Mutational analysis of a minibinder against a VapC9 PIN-like protein

The target is a VapC9 PIN-like domain-containing protein from Nitrososphaerota, and the sequence used here may represent one domain of it. The binder is a helical miniprotein of 92 residues.

Target sequence: MKVLFDASFLMLSAELGKDLISLAEDAIGEKIEPYILCDSIEELKAISKHRGKRASLAKVALKLAEKMTLIKLDLEEALEVDEKLLRASRMHGLILATIDSKLMKKARETGIPVLSVGRGLKIRLEGIIP

Starting binder sequence: QEEEEIEEIFEELEEEEKEEARSFYNFFSSFGKEEAQILFDIYLEIFEEELEELRERERSEEEEEEELEEEEENLRRRYRIFLFARRLLAQQ

Modelled complex:
């Protein structure tokens, strides 16, 4: 099962100190092949250059991303990262993993399957799985 | 002297807390021993900073005392769990 993760999902995993990918695999009963955009890596790097708790958690999130397959999109650079995530998911047949409710809504409206984490670490998989 | 205080903390951990610590140890060890050490140090530093911020809020008396006590208890519990997990790594 191929899944594209955004920065928000990795930041949550870092904040909790938990392997959310393994939790998702256990809940779904399938192995996850994790992907991440170059743009999401750049978002995490930008956060990690500041000081404080959020920057420290971004460093943890970047470490988690090292195990993922990198996707480099050759699209218009003016696009928002959210739009790039939606496009990459459609182009490569990926499930989109995010905790951002705005992005989840856009994915649902455009027929992109979504993996999310709710209260109590409840894993949700929505949409038609490729 | 500090080592004796730390050992008392570990003796007071509940079995459920020790299992939680083993879960964190297993997860972070998957990145390698040196990487796991760095990650545990990051979390312990975060918890220490959050505890200090909480004490400052208590002095300012801007929030209800019951909420602050619960928040502090949760932070101290997480700190002890991560400290124990880091000890497991050092014994490897």
């Amino acid at each position: 099962m191929k899944v594209l993760f955004d920065a928000s999902f990795l930041m949550l995993s870092a904040e909790l100190g938990k392997d959310l990918i393994s939790l998702a695999e256990d809940a779904i009963g399938e192995k996850i092949e994790p992907y991440i955009l170059c743009d999401s890596i750049e978002e995490l790097k930008a956060i990690s250059k500041h000081r404080g708790k959020r920057a420290s958690l971004a460093k943890v999130a970047l470490k988690l991303a090292e195990k993922m397959t990198l996707i480099k999109l050759d699209l218009e650079e003016a696009l928002e990262v959210d739009e790039k995530l939606l496009r990459a998911s459609r182009m490569h047949g990926l499930i989109l993993a995010t905790i951002d409710s705005k992005l989840m809504k856009k994915a649902r409206e455009t027929g992109i399957p979504v993996l999310s984490v709710g209260r109590g670490l409840k894993i949700r998989l929505e949409g038609i799985i490729p | 002297q500090e080592e004796e205080e730390i050992e008392e903390i570990f003796e007071e951990l509940e079995e459920e807390e020790k299992e939680e610590a083993r879960s964190f140890y297993n997860f972070f060890s998957s990145f390698g021993k040196e990487e796991a050490q760095i990650l545990f140090d990051i979390y312990l530093e975060i918890f220490e900073e959050e505890l200090e911020e909480l004490r400052e809020r208590e002095r300012s008396e801007e929030e209800e005392e019951e909420e602050l006590e619960e928040e502090e208890e949760n932070l101290r519990r997480r700190y002890r769990i991560f400290l124990f997990a880091r000890r497991l790594l050092a014994q490897q």

The site on the target has two parts. One comprises the helical residues Ser13, Ala14 and Glu15 and the adjoining loop residues Gly17, Lys18 and Asp19. The other is a helical surface where Ser56, Leu57, Val60 and Leu64 lie among the charged side chains of Lys53, Lys59, Lys63, Glu66 and Lys67.

The starting binder meets this site with its second and third helices. From the second, Phe24 and Phe27 rest on the target loop, while Ser30 and Phe31 reach the region around target Lys67. From the third, Leu39, Ile42, Tyr43 and Ile46 cover the patch around target Val60, and Glu35 and Glu50 pair with target Lys63 and Lys53, respectively.

Every structure described here, and every gain, loss or lack of change, comes from calculation rather than measurement. Each mutant is compared with the parent sequence, meaning the best design up to that point. All mutations are in the binder.

1. With L39V, predicted affinity rises sharply. Leu39, in the third helix, touches target Val60, whereas valine touches both Val60 and Lys63. Elsewhere, binder Phe31 loses contact with target Lys67, and the salt bridge from binder Glu35 to Lys63 opens. The shorter, branched side chain may let the helix sit more comfortably against the target, although the contacts alone do not explain so large a gain. Val39 enters the parent sequence.

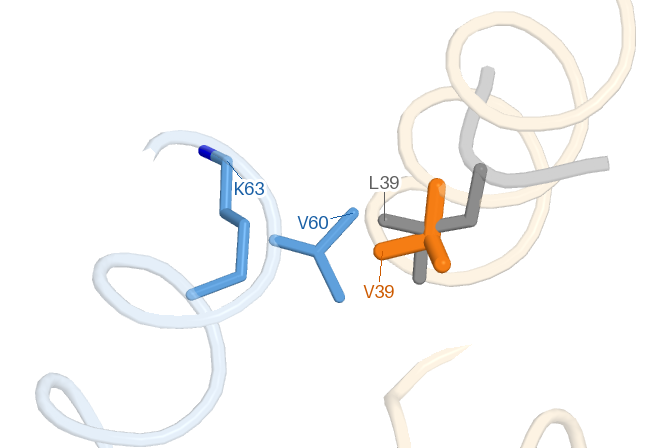
The L39V mutation beside target Val60 and Lys63, with the old side chain in gray, the new one in orange and target residues in blue. Here and below, any dashes link polar atoms that lie close in one sampled model; some don't hold up in repeat predictions, and the text doesn't count them.

2. The mutant combining F27Y, E35L and I42V is much less likely to bind, by the model, which finds no reliable placement for it. In the parent sequence, binder Phe27 spans the target loop, Val60 and Leu64; Glu35 lies near target Glu66; and Ile42 contacts target Ser56, Lys59 and Val60. An added hydroxyl, a lost charge or a smaller side chain could each be responsible. None of the mutations is kept.

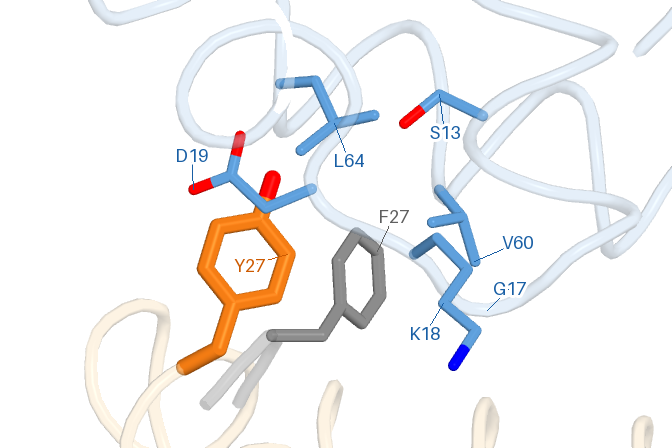
The F27Y mutation with target Ser13, Gly17, Lys18, Asp19, Val60 and Leu64.

3. Y43F is predicted to be very harmful. Binder Tyr43 lies against target Val60 and forms a hydrogen bond to the backbone of target Ala14. Phenylalanine keeps the ring but lacks the hydroxyl, and the complex can no longer be modelled with confidence. This suggests that the hydrogen bond helps fix the binder's position, so the tyrosine stays.

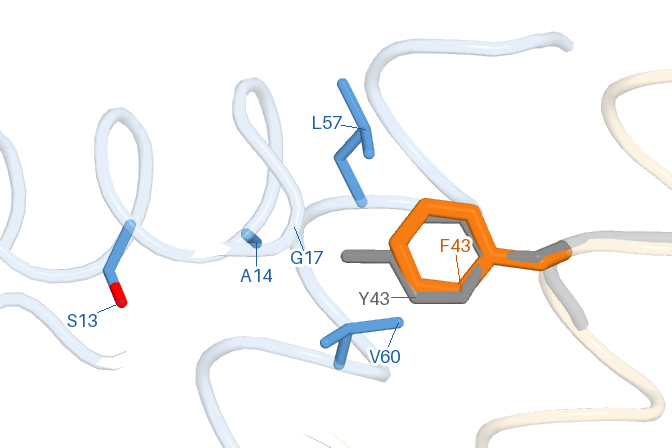
The Y43F mutation with target Ser13, Ala14, Gly17, Leu57 and Val60.

4. N26Q leaves predicted affinity essentially unchanged. Although position 26 belongs to the binder's second helix, neither asparagine nor glutamine makes a lasting contact with the target. Lengthening a polar side chain here appears to matter little, and Asn26 remains.

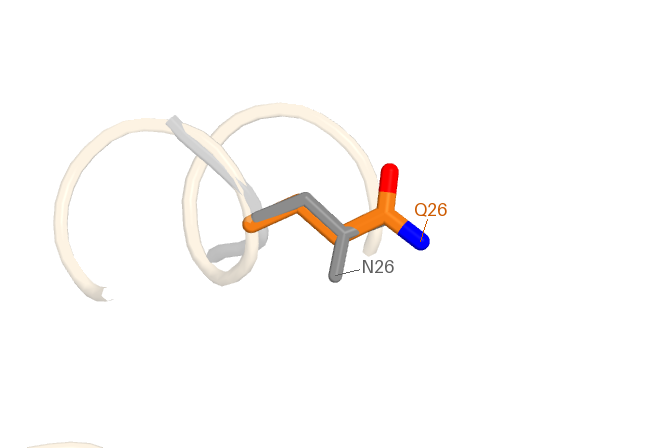
The N26Q mutation, with no target residue close enough to be drawn.

5. Together, F24N, F31K and I42E are strongly disfavored by the calculation, and no dependable binding arrangement emerges. In the parent sequence, Phe24 covers target Gly17, Phe31 meets target Lys63 and Leu64, and Ile42 sits over target Ser56, Lys59 and Val60. All three become polar or charged, which probably removes too much nonpolar surface, and the new lysine could also be repelled by those of the target. Their separate effects are unknown, and the mutant is discarded.

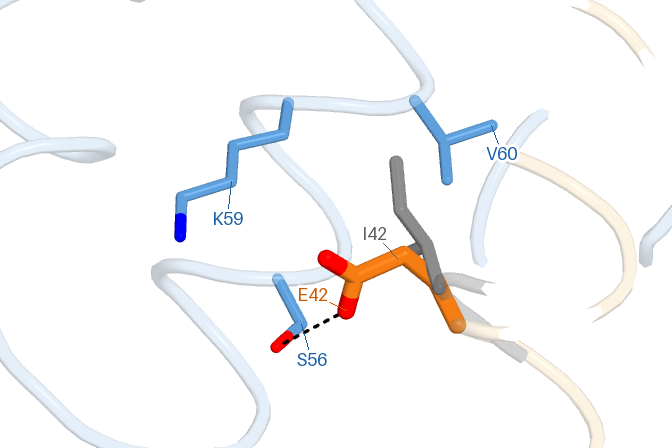
The I42E mutation with target Ser56, Lys59 and Val60.

6. For F24L, predicted affinity falls. The ring of binder Phe24 rests on target Gly17, which leucine only grazes. Binder Phe27 also loses target Gly17 and Lys18, and binder Ser23 loses its hydrogen bond to Lys18. New contacts from binder Phe31 to target Lys67, Tyr43 to Gly17 and Arg78 to the Leu16 backbone apparently do not compensate. In this background the hold on the loop seems to loosen, and the mutation is not adopted.

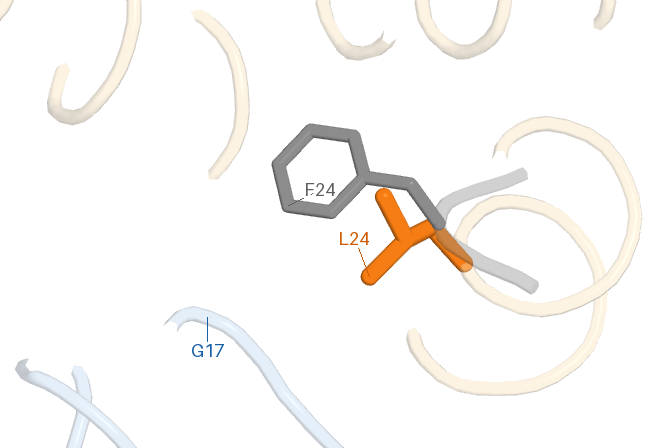
The F24L mutation beside target Gly17, with the old binder laid onto the new pose.

7. The F82V mutant is more likely to bind, by the model. Position 82 is in the binder's fourth helix and has no persistent target contact as either residue. Elsewhere, binder Phe28 gains target Val60, Phe31 regains Lys67 and Glu35 leans on Lys63, while the binder-to-target contacts from Ser23 to Lys18, Phe27 to Val60 and Val39 to Lys63 disappear. Any benefit is presumably indirect, perhaps arising from how the binder's helices fit together. Val82 joins Val39 in the parent sequence.

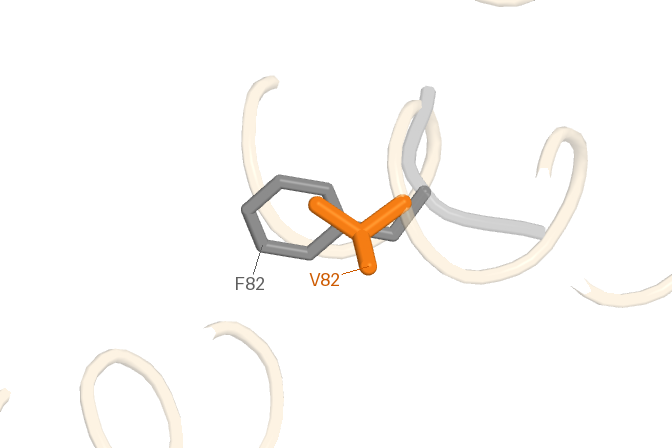
The F82V mutation, with no target residue near enough to appear.

8. E35I is disfavored by the calculation. In the current parent sequence, binder Glu35 both touches target Lys63 and forms a salt bridge with it, while lying near the like-charged Glu66. Isoleucine keeps the touch but removes both charge interactions. The outcome is worse even though binder Phe28 gains target Leu64 and Val39 regains Lys63, suggesting that an acid suits this lysine-rich edge despite Glu66. Glu35 is retained.

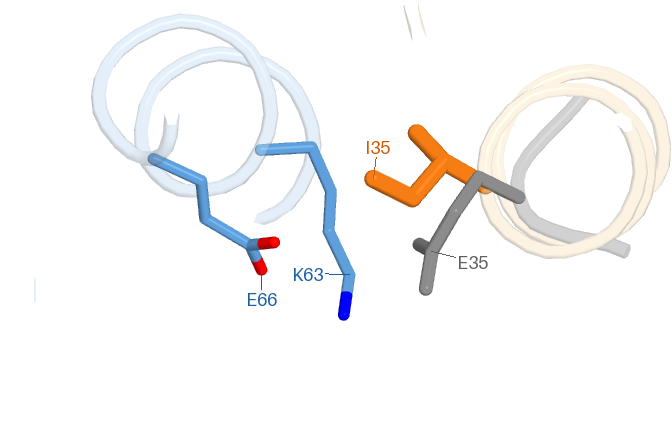
The E35I mutation with target Lys63 and Glu66.

9. The combination of F24L, I46M and E73D is predicted to be helpful. Binder Leu24 now sits on target Gly17 as phenylalanine did, and Met46 meets the same target residues as isoleucine: Lys53, Ser56 and Leu57. Position 73, in the fourth helix, stays clear of the target. Binder Phe28 adds target Leu64, and Val39 adds Lys63. Flexible methionine may fit its patch better, but no mutation can be credited individually. Since F24L alone was unfavorable in an earlier parent, its effect may depend on context or be outweighed here. All three are carried forward.

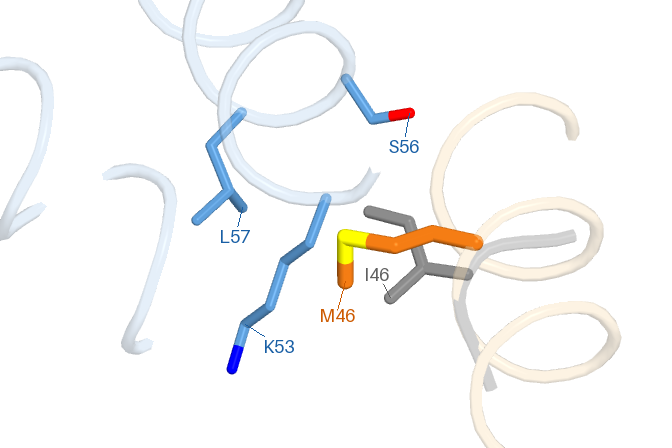
The I46M mutation with target Lys53, Ser56 and Leu57.

10. E35D is predicted to be harmless, but brings no clear gain. In this parent sequence, the only notable target neighbor of binder Glu35 is Glu66. Aspartate remains near that residue, but also touches target Lys63 and forms salt bridges with Lys63 and Lys67, while binder Arg78 approaches the like-charged target Lys53. The added bridges may be worth little because they are exposed to water. Either acid seems acceptable, and glutamate stays.

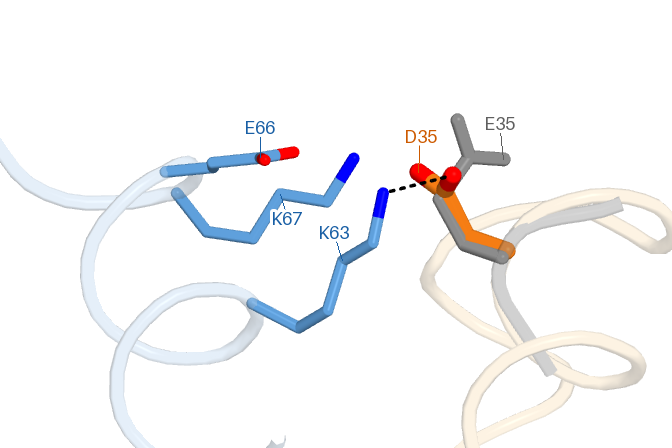
The E35D mutation with target Lys63, Glu66 and Lys67.

11. The calculation is indifferent to E61G. Position 61 lies in a binder loop and does not engage the target before or after the mutation, although binder Arg78 again comes near target Lys53. A loop away from the interface can plausibly absorb the flexibility of glycine. The parent sequence is unchanged.

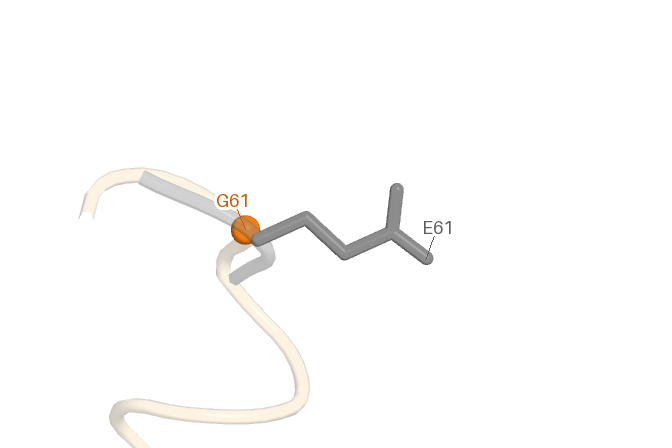
The E61G mutation, with no target residue within drawing range.

12. With I38V, predicted affinity neither rises nor falls appreciably. Binder Ile38, in the third helix, rests against target Lys63, and the shorter valine scarcely reaches it. Binder Glu35 moves away from target Glu66 as Arg78 nears Lys53, exchanging one pair of like charges for another. Close contact at position 38 appears dispensable, but the mutation offers no advantage and is not kept.

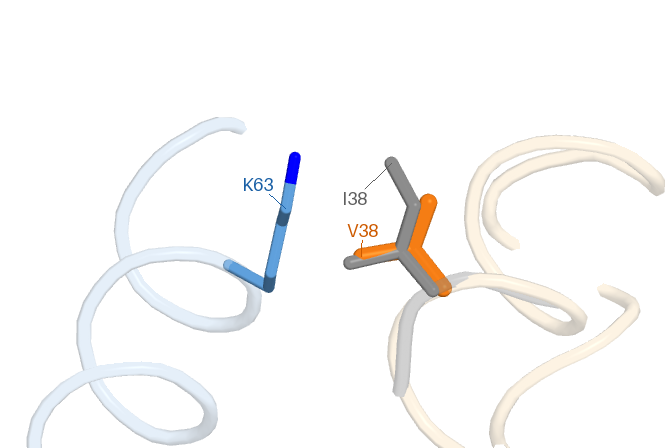
The I38V mutation beside target Lys63.

13. I42M makes binding far less likely, by the model. Methionine touches target Ser56 and Val60 just as isoleucine does. However, binder Phe27 loses target Gly17 and Lys18, while binder Glu20 gains a salt bridge to Lys18 and Glu35 leaves Glu66. The local contacts do not explain the loss, but a longer, unbranched side chain may seat the binder differently and disturb its fit at the loop. Ile42 stays.

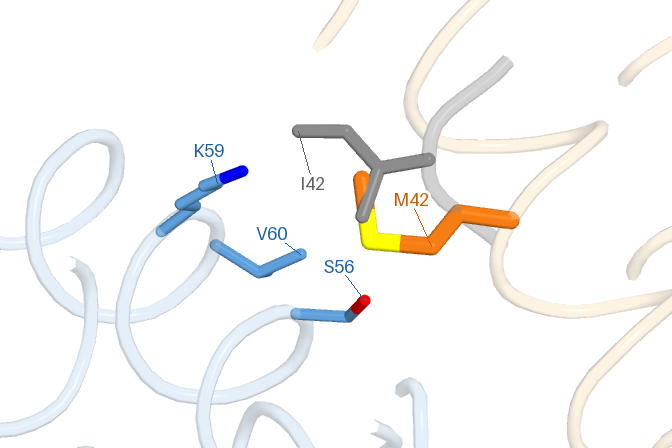
The I42M mutation with target Ser56, Lys59 and Val60.

14. When F27L, F28A and S30T are introduced together, predicted affinity drops steeply. Binder Leu27 preserves the contacts with target Gly17, Lys18, Asp19 and Leu64. Thr30 makes a backbone hydrogen bond to target Lys67, which serine hardly reached. Ala28, however, gives up both target Val60 and Leu64. Binder Phe31 also loses Lys67 and Glu50 loses its salt bridge to Lys53, while Ser23 and Leu24 gain hydrogen bonds to the target loop. Removal of the Phe28 ring is a plausible cause, though it is not isolated here. The mutant is set aside.

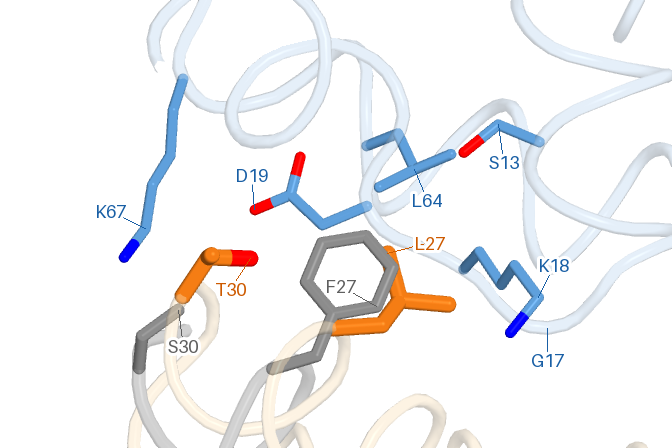
The F27L and S30T mutations with target Ser13, Gly17, Lys18, Asp19, Leu64 and Lys67.

15. The calculation strongly disfavors F28Y. Binder Phe28 lies across target Val60 and Leu64, whereas tyrosine keeps only Val60; binder Arg78 also nears target Lys53. The added hydroxyl gains no hydrogen bond to the target and probably displaces the ring from a snug nonpolar patch. This single mutation shows how sensitive the position is in the model, and phenylalanine is retained.

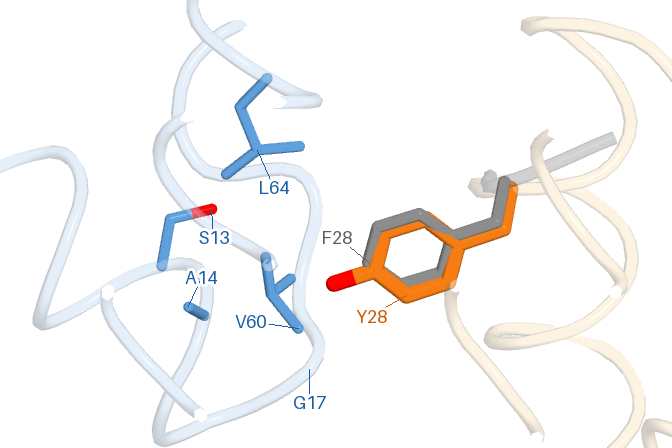
The F28Y mutation with target Ser13, Ala14, Gly17, Val60 and Leu64.

16. F28W, S30W and F31V are jointly predicted to be highly harmful. Binder Trp28 keeps target Val60 and Leu64, adds Ser13, Gly17 and Lys18, and hydrogen bonds to the Gly17 backbone. Trp30 lies against target Lys67 and makes a backbone hydrogen bond with it, while Val31 keeps Leu64 but trades Lys67 for Lys63. The binder shifts, bringing its Glu35 and Ile38 onto target Val60 and pulling Leu24 and Phe27 off Gly17. The bulky rings seem to gain their contacts at the expense of the original fit, though the three effects cannot be separated. None is adopted.

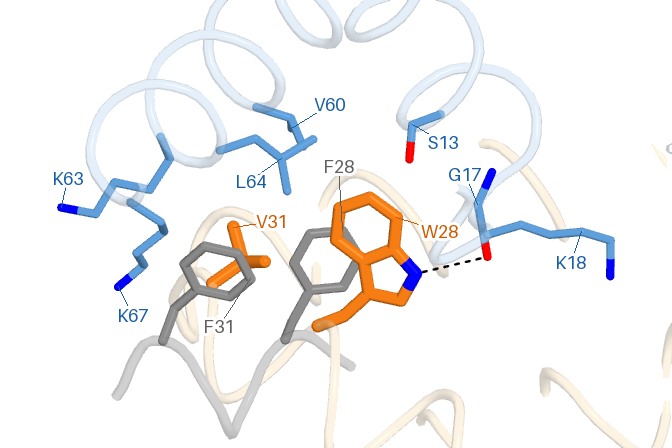
The F28W and F31V mutations with target Ser13, Gly17, Lys18, Val60, Lys63, Leu64 and Lys67.

17. A mutant carrying F27L, I38T and E50D shows a large fall in predicted affinity. Binder Leu27 keeps target Asp19 and Leu64 but misses Gly17 and Lys18, and Thr38 loses Lys63. Asp50 preserves the salt bridge to target Lys53 without lying along its side chain as glutamate did. Binder Phe31 also loses Leu64, while Glu20 pairs with Lys18. Three smaller side chains probably thin the interface in several places at once, and the parent sequence stands.

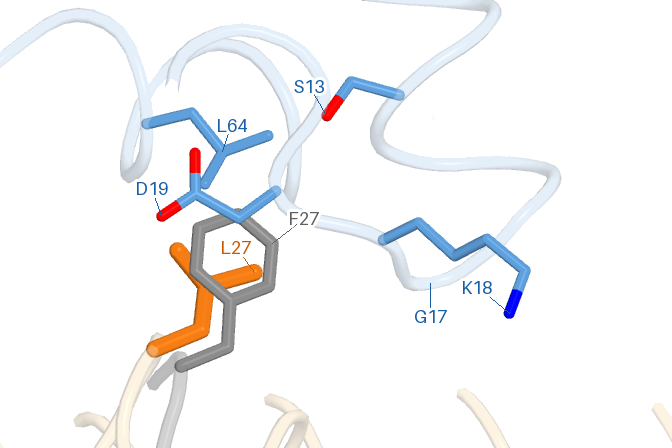
The F27L mutation with target Ser13, Gly17, Lys18, Asp19 and Leu64.

18. With F27V, F28H and E35N, the binder is less likely to bind, by the model. Of the target residues covered by Phe27, valine keeps only Asp19. His28 retains target Leu64 but loses Val60, and binder Tyr43 no longer lies against target Ala14. Asn35 touches target Lys63 and removes the like-charge pairing with Glu66. Reduced nonpolar coverage is a likely explanation, although the lost acid may contribute. The mutations are not kept.

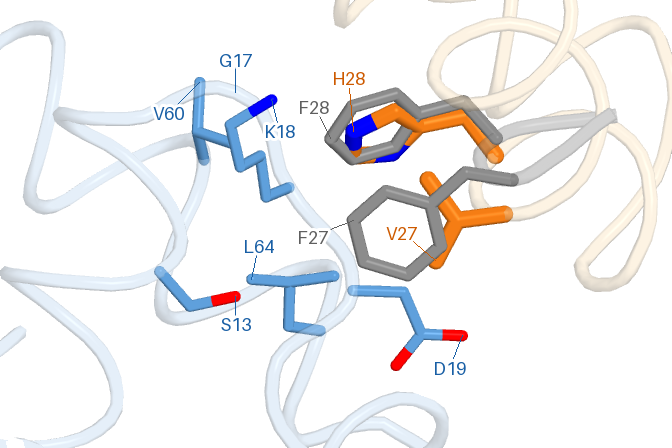
The F27V and F28H mutations with target Ser13, Gly17, Lys18, Asp19, Val60 and Leu64.

The best design overall is mutant 9, which carries F24L, L39V, I46M, E73D and F82V. It is predicted to bind far better than the starting design, and its interface is modelled with confidence.

Final binder sequence: QEEEEIEEIFEELEEEEKEEARSLYNFFSSFGKEEAQIVFDIYLEMFEEELEELRERERSEEEEEEELEEEEDNLRRRYRIVLFARRLLAQQ

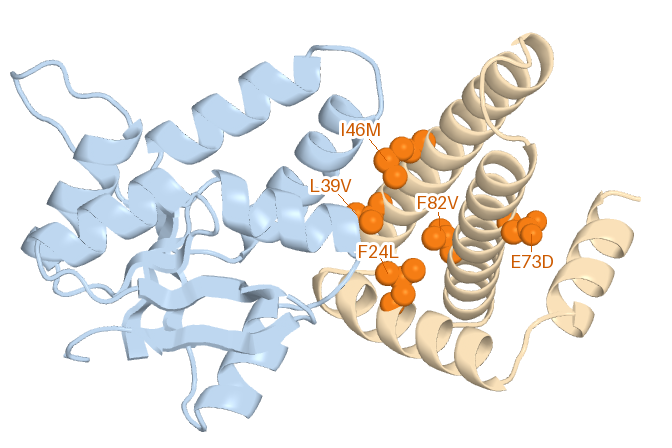
The whole final complex, with the target in pale blue, the binder in pale orange and the side chains that differ from the start as orange spheres.

The predictions favor a binder that covers the target's Val60 and Leu64 patch with closely fitted nonpolar side chains while holding the Gly17 loop. On the third helix, this means valine rather than leucine at 39, isoleucine at 42, and tyrosine at 43 to reach the Ala14 backbone. Position 46 accepts methionine or isoleucine over target Leu57, with methionine in the best design. On the second helix, the favored arrangement has phenylalanine at 28, flanked by Phe27 on the loop and Phe31 against target Leu64 and Lys67, although positions 27 and 31 were changed only in combination. Position 24 covers Gly17 with phenylalanine or, depending on context, leucine.

Around this core, the predictions favor an acid at binder position 35, and the best design pairs Glu50 with target Lys53. Positions 26, 38 and 61 tolerate the single mutations tried, and valine at 82 helps without touching the target. The changes to avoid, by the model, are removing the hydroxyl at 43, adding one at 28, placing methionine at 42, replacing the acid at 35 with a nonpolar residue, and making several core residues smaller or more polar at once. Extra hydrogen bonds and salt bridges bring no predicted advantage when they come at the cost of the nonpolar fit.